# Designing a minibinder against a PF04883 bacteriophage protein

## The starting design and how it sits

The starting design is a 68-residue minibinder whose three helices lie against a surface rich in phenylalanines. Its target is a bacteriophage protein of the PF04883 family from Peptostreptococcaceae, possibly just one domain of it.

Target sequence: MSVDYSQFIAFRDKFERLSNEFETFLKQFLIKQALDVLAKTKRNSPVDTGLLRNSWTIGEVVRDGDVLKVTISNPVEYAKYVEYGHIDRSHSKWINGQFMCSLSIIDVKKKMPQRFQREFETWFASFNM

Starting binder: MKEFLKEFLKKGFKGLAKYIVERMKNDEPLSIKEVKNFIARKLVEEVKAKGLKDLAEAVKEVLKEEEK

Computed backbone of the complex, before any changes:
Amino acid sequence: MSVDYSQFIAFRDKFERLSNEFETFLKQFLIKQALDVLAKTKRNSPVDTGLLRNSWTIGEVVRDGDVLKVTISNPVEYAKYVEYGHIDRSHSKWINGQFMCSLSIIDVKKKMPQRFQREFETWFASFNM
Amino acid sequence: MKEFLKEFLKKGFKGLAKYIVERMKNDEPLSIKEVKNFIARKLVEEVKAKGLKDLAEAVKEVLKEEEK
């Protein structure tokens, strides 16, 4: 082949830099969404269980294979029963869950496509390509 | 050639953003490997569409590291 590779080497370097910066942008975007979920989950948690409300946390962005993930969790053992519901001690009544985290995730996920598009356009406009 | 590659990068990343938005709407996961490969495959296809098969093979070789 008699193609001048210097232009393609420069392209590869620029492609690698943009790809790394885009991955950083994706991680920052996911962290922002997870923080919004965290804030909503805390606000919707029952007030009379201050331990429950204050124990919601987020983890770091991690790669699971090729997928980026952020986990929202609560180490309080009874949190799952408040979130998902349970049967009372007499086994005669279902007590409905409050779905503080689940509904917050659903709400943020509905907003993510528009948020991503706006933030991507801002991020991408900052490049002199 | 330089302007072609620059315009391709702009189109490629904009197309990638649309792809990602559609995956978010469908509650589908984002694969970092698929994201990086999307742009590489689109470049090879665009060069082939212009009838530059030798150039497409050169581009493929330069970008081959992104799949490993």

All structures and binding effects described here come from computer prediction, not from laboratory experiments.

Binder helix 1 runs from target F8 and F11 past F22 to F116, F120 and F124. Helix 2 meets target F11, F15 and F22 and reaches the loop holding D66, while helix 3 covers target V3, F8 and R12. Binder D27 and K36 form salt bridges with target K109 and E23, respectively.

Each candidate is made from the incumbent, the best design so far, and compared with it. Edits always refer to the binder and carry forward only when the candidate becomes the incumbent.

## Helix 1 and the binder's N-terminus

Q: Binder K6, in helix 1, rests against target M129 and hydrogen-bonds to its backbone. Suppose someone swaps in K6V. Would that be an upgrade for binding?

A: No, the prediction is more of a wash, and the starting design stays. Valine keeps the packing against target M129 without the hydrogen bond, which suggests that this bond contributes little.

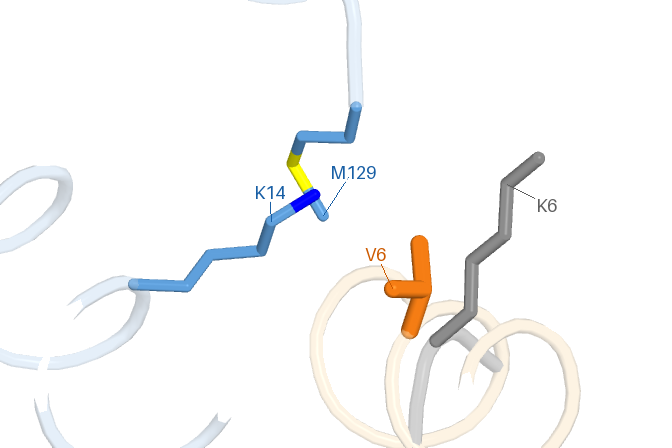
K6V beside target K14 and M129, with the old side chain in gray, the new one in orange and target residues in blue. These views use one predicted model apiece and draw its polar contacts as dashes; the description keeps to bonds found in a majority of the models.

Q: Binder I20, further along helix 1, touches target F22 and F116. Should the I20V variant be considered a downgrade from the incumbent?

A: No, it is a predicted upgrade, and I20V carries forward. Valine keeps target F116 and lets go of F22, while binder K2, F4 and L5 gain contacts around target V3 and Q7. A smaller side chain may let the helix settle more comfortably.

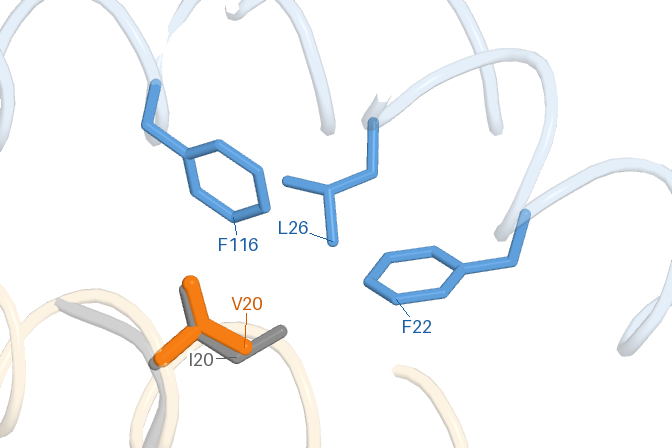
I20V with target F22, L26 and F116.

Q: In the incumbent, binder M1 lies on target A10, F11 and K14, and its backbone hydrogen-bonds to target Q7. With M1D, is binding tightened or loosened?

A: Loosened, by the look of the prediction. Aspartate finds no lasting contact, and neighboring binder residues lose target V3 and Q7. A short, charged side chain probably cannot replace methionine on this largely nonpolar patch.

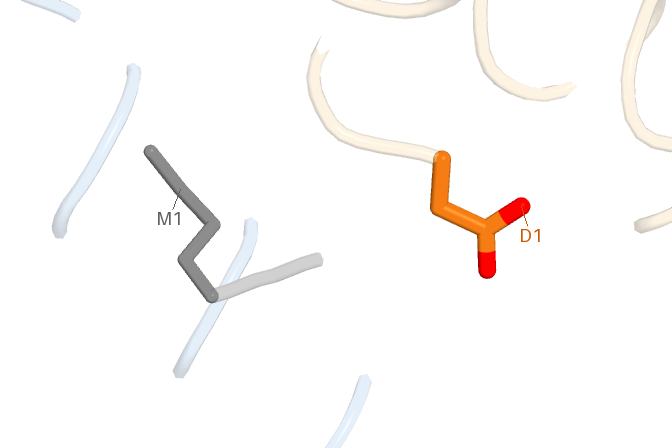
M1D, with the old binder laid onto the new pose and no target residue near enough to draw.

Q: Binder F13, in helix 1, sits against target L18, S19 and F124. If you tried F13L, what outcome for binding would you anticipate?

A: A predicted decline. Leucine retains target L18 and F124 and adds F120 and W123, but leaves S19. Reaching new neighbors does not guarantee a better fit, and a flat ring may fill this aromatic pocket better than a branched chain.

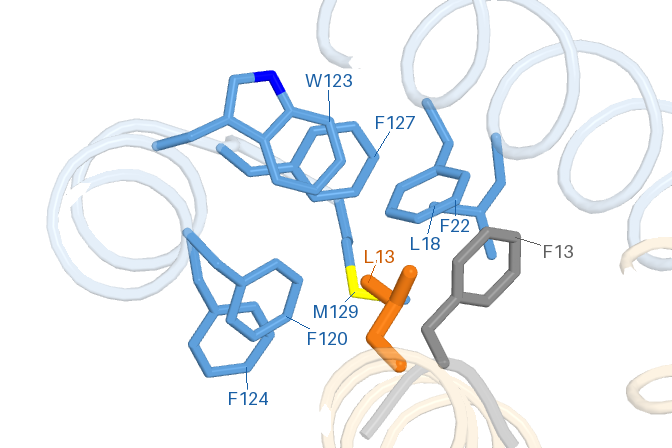
F13L among target residues including L18, F120, W123 and F124.

## The helical faces over target F11 and F15

Q: Binder I39, in helix 2, leans on target F15. Is I39E an upgrade over the incumbent for binding?

A: No, it is a large predicted downgrade. The candidate has no reliable bound arrangement, so its contacts cannot be read. The likely cost is burying a negative charge against a phenylalanine ring, where nothing replaces the water it must shed.

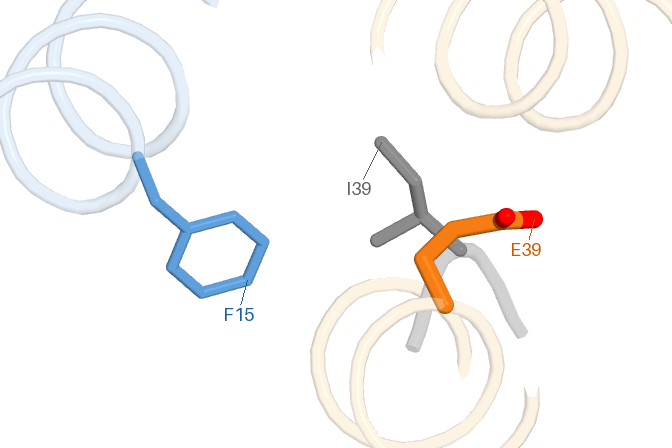
I39E beside target F15.

Q: Binder V59, in helix 3, touches target F11. In terms of binding, is V59T an improvement or a regression?

A: Neither; it is predicted to perform on par, and valine stays. Threonine has nearly the same shape and still touches target F11, so this spot appears to tolerate a small polar group.

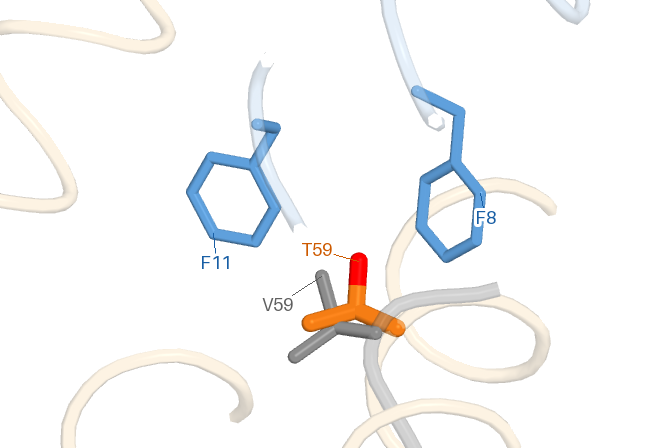
V59T with target F8 and F11.

Q: Binder E65, late in helix 3, has no stable contact with the target. Would swapping in E65Q be an upgrade for binding?

A: No, the modelled result is about even, so the edit is not kept. Glutamine only grazes target R12 and E16. The position is probably too peripheral for its charge to matter much.

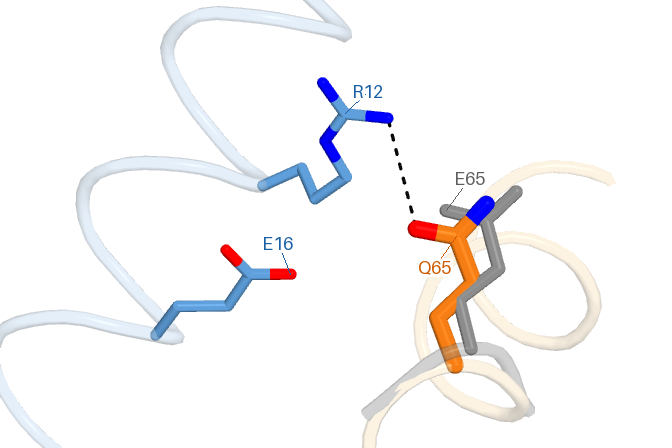
E65Q near target R12 and E16.

Q: In helix 1, binder F13 contacts target L18, S19 and F124, while binder V21 just brushes target P113, F116 and Q117. Should F13H+V21E be considered a downgrade?

A: Yes, a large downgrade in the prediction, with no dependable placement on the target. Both edits bring polar groups to a mostly hydrophobic face, which may explain it, but their separate effects are unknown.

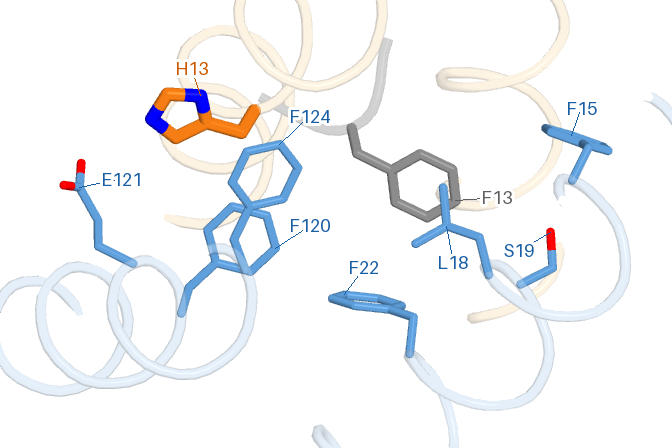
F13H, from F13H+V21E, among target residues including L18, S19, F22 and F124.

Q: Binder E65 still has no regular partner on the target. With E65M, is binding tightened or loosened?

A: Seemingly neither, in the model, and glutamate stays. Methionine also fails to settle on the target. Together with the glutamine result, this suggests an exposed position that is fairly indifferent to chemistry.

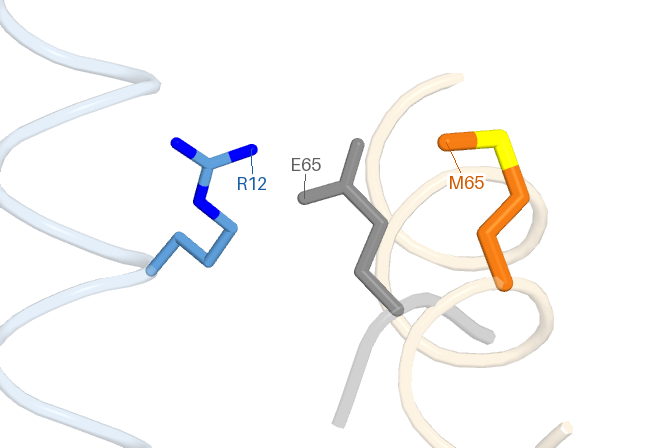
E65M near target R12.

Q: Binder A40, in helix 2, makes no consistent target contact, and binder A58, in helix 3, touches target F8. What would you anticipate for binding from A40L+A58M?

A: A predicted improvement, and both edits join I20V in the incumbent. Leucine reaches target F11 and F15, while methionine spans target V3, F8 and F11. The longer nonpolar side chains plausibly fill space that alanine leaves empty, though neither edit can be credited alone.

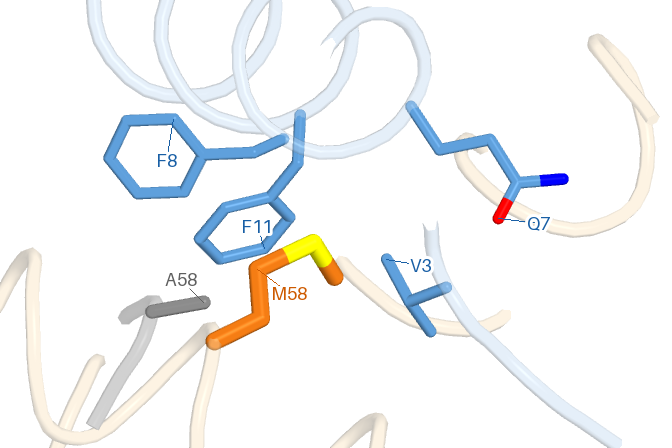
A58M, from A40L+A58M, with target V3, Q7, F8 and F11.

## Around target F124 and the interface edges

Q: Binder F13 now nestles against target L18, W123, F124 and F127. Is F13M an upgrade for binding?

A: No, it is a predicted downgrade. Methionine touches target L18, F22, F120, W123 and F124, while binder L9 loses target F15 and L18. As with leucine, being hydrophobic seems insufficient, and the pocket probably prefers phenylalanine's broad, rigid ring.

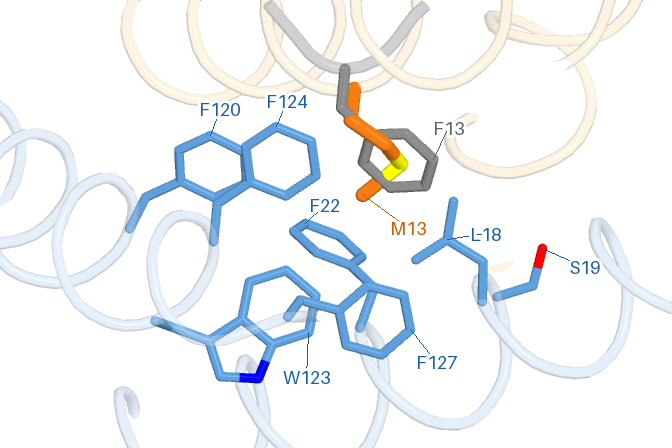
F13M among target residues including L18, F22, F120, W123 and F124.

Q: Binder K10, in helix 1, lies along target F127 and hydrogen-bonds to N128. Binder K33, in helix 2, rests on target D66. For binding, is K10S+K33T an improvement or a regression?

A: A predicted regression. Serine touches target F124 instead, and threonine hydrogen-bonds to target D66, as does binder S31. These new bonds may not repay the lost reach and charge of the lysines, but the responsibility cannot be divided between the edits.

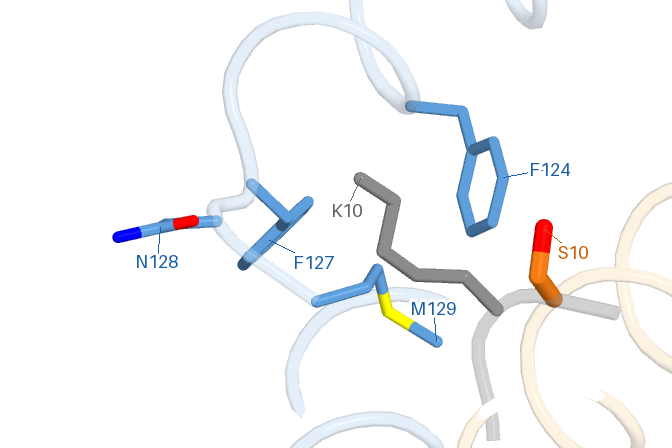
K10S, from K10S+K33T, with target F124, F127, N128 and M129.

Q: Binder K14, in helix 1, skims target F124, and binder L55, in helix 3, skims target V3. Suppose someone swaps in K14Y+L55I. Would binding be upgraded?

A: No, the model calls it a downgrade. Tyrosine lies against target F120 and F124, and isoleucine against target V3 and F8. Both look like reasonable packing, so the contacts do not explain the result.

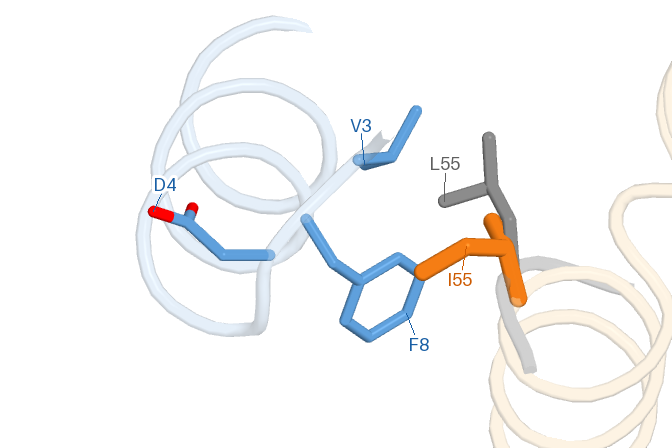
L55I, from K14Y+L55I, near target V3, D4 and F8, with the old binder laid onto the new pose.

Q: Now take K14Y alone, replacing the lysine that lightly touches target F124. Should this variant be considered a downgrade?

A: Yes, a predicted downgrade. Tyrosine again meets target F120 and F124. This edit is enough to lower the prediction, which leaves the effect of L55I unresolved. Perhaps a flexible, charged side chain suits this edge better than a bulky ring.

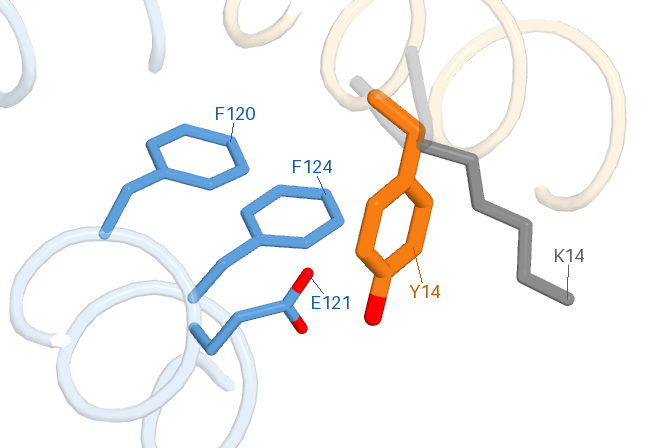
K14Y with target F120, E121 and F124.

## Along the target from V3 to L26

Q: Binder V62, in helix 3, is in contact with target F8, F11, R12 and F15. With V62D, is binding tightened or loosened?

A: Loosened, according to the prediction. Aspartate holds no steady contact, not even with the oppositely charged target R12. The surrounding phenylalanines probably make this a site for nonpolar packing.

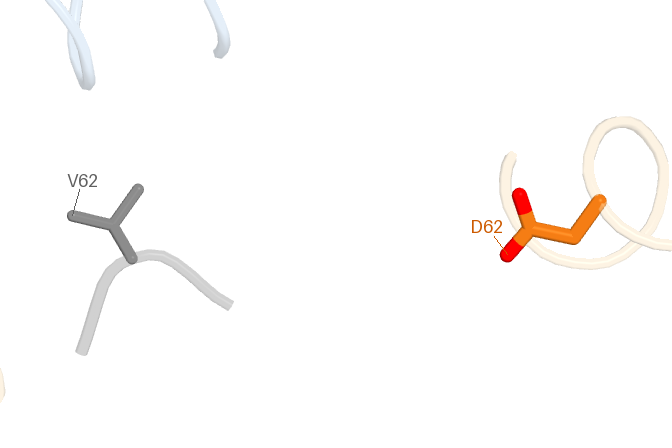
V62D, with the old binder laid onto the new pose and no target residue within drawing range.

Q: Binder K36, in helix 2, stretches across target F15 and S19. If you tried K36L, what would you anticipate for binding?

A: A predicted decline. Leucine touches the same residues, so the local packing offers no explanation. The lost charge may matter, since target E16 and E23 are nearby and this lysine pairs with E23 in the starting design.

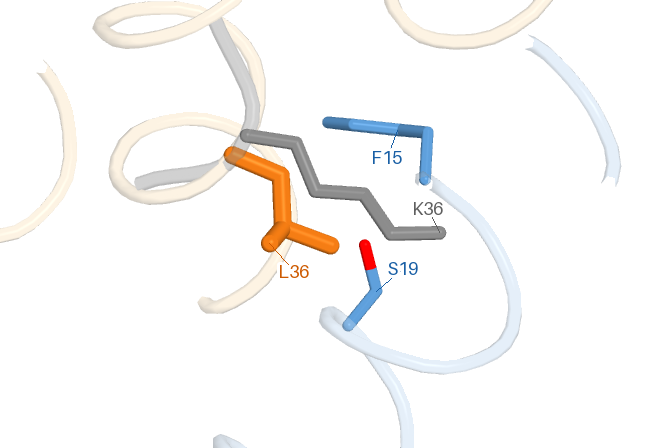
K36L with target F15 and S19.

Q: Binder M1 now makes only glancing contact with target Q7. Is M1F an upgrade for binding?

A: No, it is a large predicted downgrade. Phenylalanine settles on target V3 and Q7, while binder L5, F8 and L9 lose contacts with target A10, F11 and F15, respectively. That hardly explains the size of the drop. Given the aspartate result too, this terminus may need a side chain that is both nonpolar and flexible.

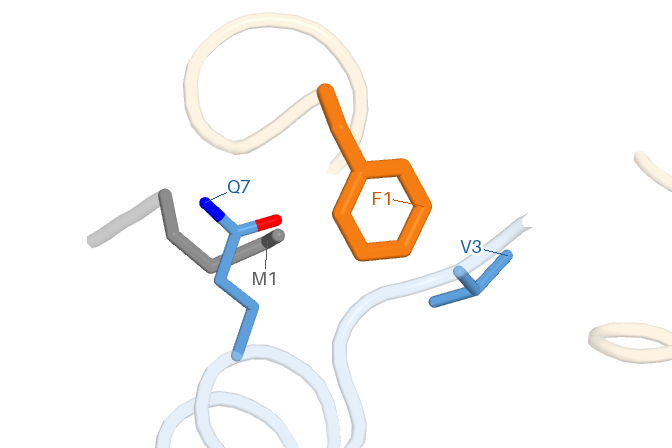
M1F beside target V3 and Q7, with the old binder laid onto the new pose.

Q: Binder V35, in helix 2, sits against target F22. For binding, is V35M an improvement or a regression?

A: A predicted improvement, and V35M enters the incumbent. Methionine contacts target L26 instead, and binder L30 gains a backbone-to-backbone hydrogen bond with target L68. The longer side chain may help seat the binder's loop against that target strand. Binder L5 and F8 lose target contacts here as well, so such losses alone are a poor guide.

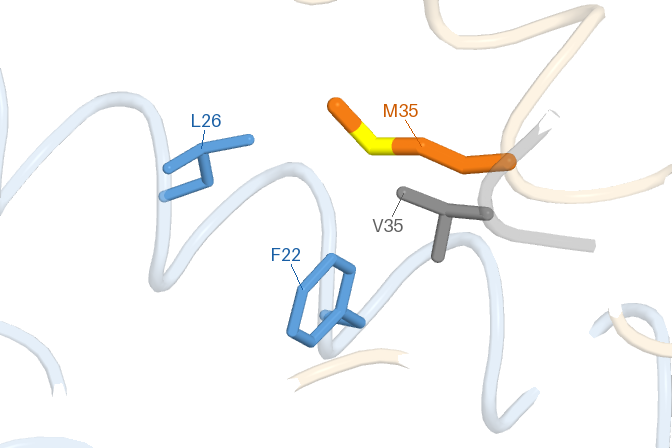
V35M with target F22 and L26.

Q: In this incumbent, binder V62 touches target F8 and R12. Would swapping in V62L be an upgrade for binding?

A: Yes, a predicted upgrade, and the edit is kept. Leucine has the same partners, while binder K2 and F4 gain contacts near the target's N-terminus. Leucine may fill the space more fully, and it generally favors a helix more than valine does. Both this and the aspartate result fit a hydrophobic site.

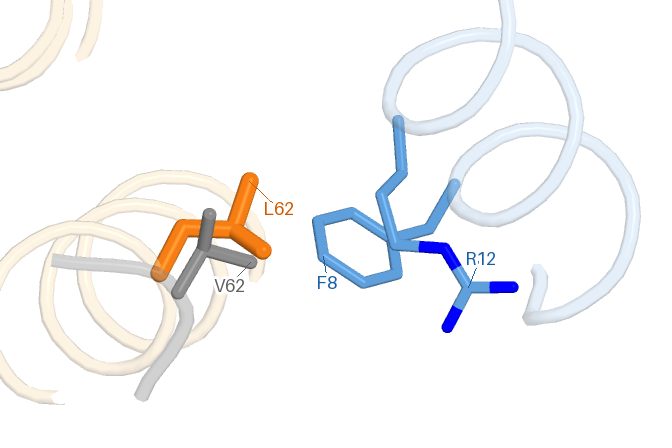
V62L with target F8 and R12.

## The resulting design and what the target wants

The best design carries I20V+V35M+A40L+A58M+V62L. It is predicted to bind far better than the starting design, and its interface is modelled with confidence.

Final binder: MKEFLKEFLKKGFKGLAKYVVERMKNDEPLSIKEMKNFILRKLVEEVKAKGLKDLAEMVKELLKEEEK

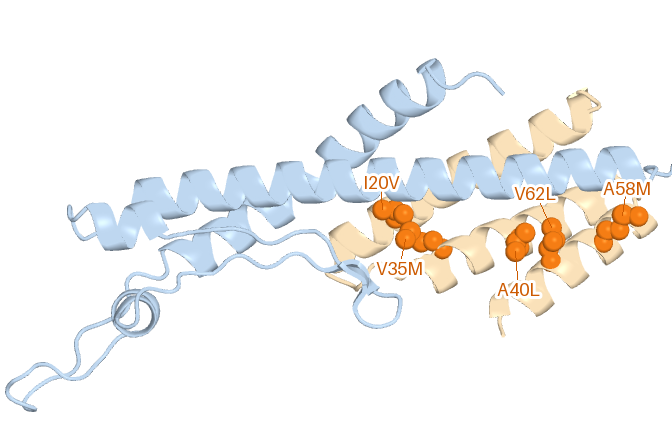
The whole final complex, with the target in pale blue, the binder in pale orange and side chains that differ from the start as orange spheres.

The predictions favor a broad hydrophobic face with side chains sized to each site. Target F8 and F15 are covered by binder I39, L40, M58 and L62, with L40 and M58 supported only as a pair. Binder position 13 does best as phenylalanine, between target L18, F22 and F124. Position 20 prefers the smaller valine against target F116, whereas position 35 prefers the longer methionine against target L26. Position 1 does best as methionine.

Around that core, the predictions favor keeping binder K14 and K36, the latter finally paired with target E16. The modelled complex also has a salt bridge from binder D27 to target K109, and backbone hydrogen bonds from binder L30 and I32 to target L68 and D66. Binder positions 6, 59 and 65 tolerate the edits tried, without gain.

The predictions argue against negative charge at binder positions 1, 39 and 62, aromatic rings at 1 and 14, and leucine or methionine at 13. They also disfavor the pairs F13H+V21E and K10S+K33T. On this target, the fit of a side chain appears to matter more than how many neighbors it touches.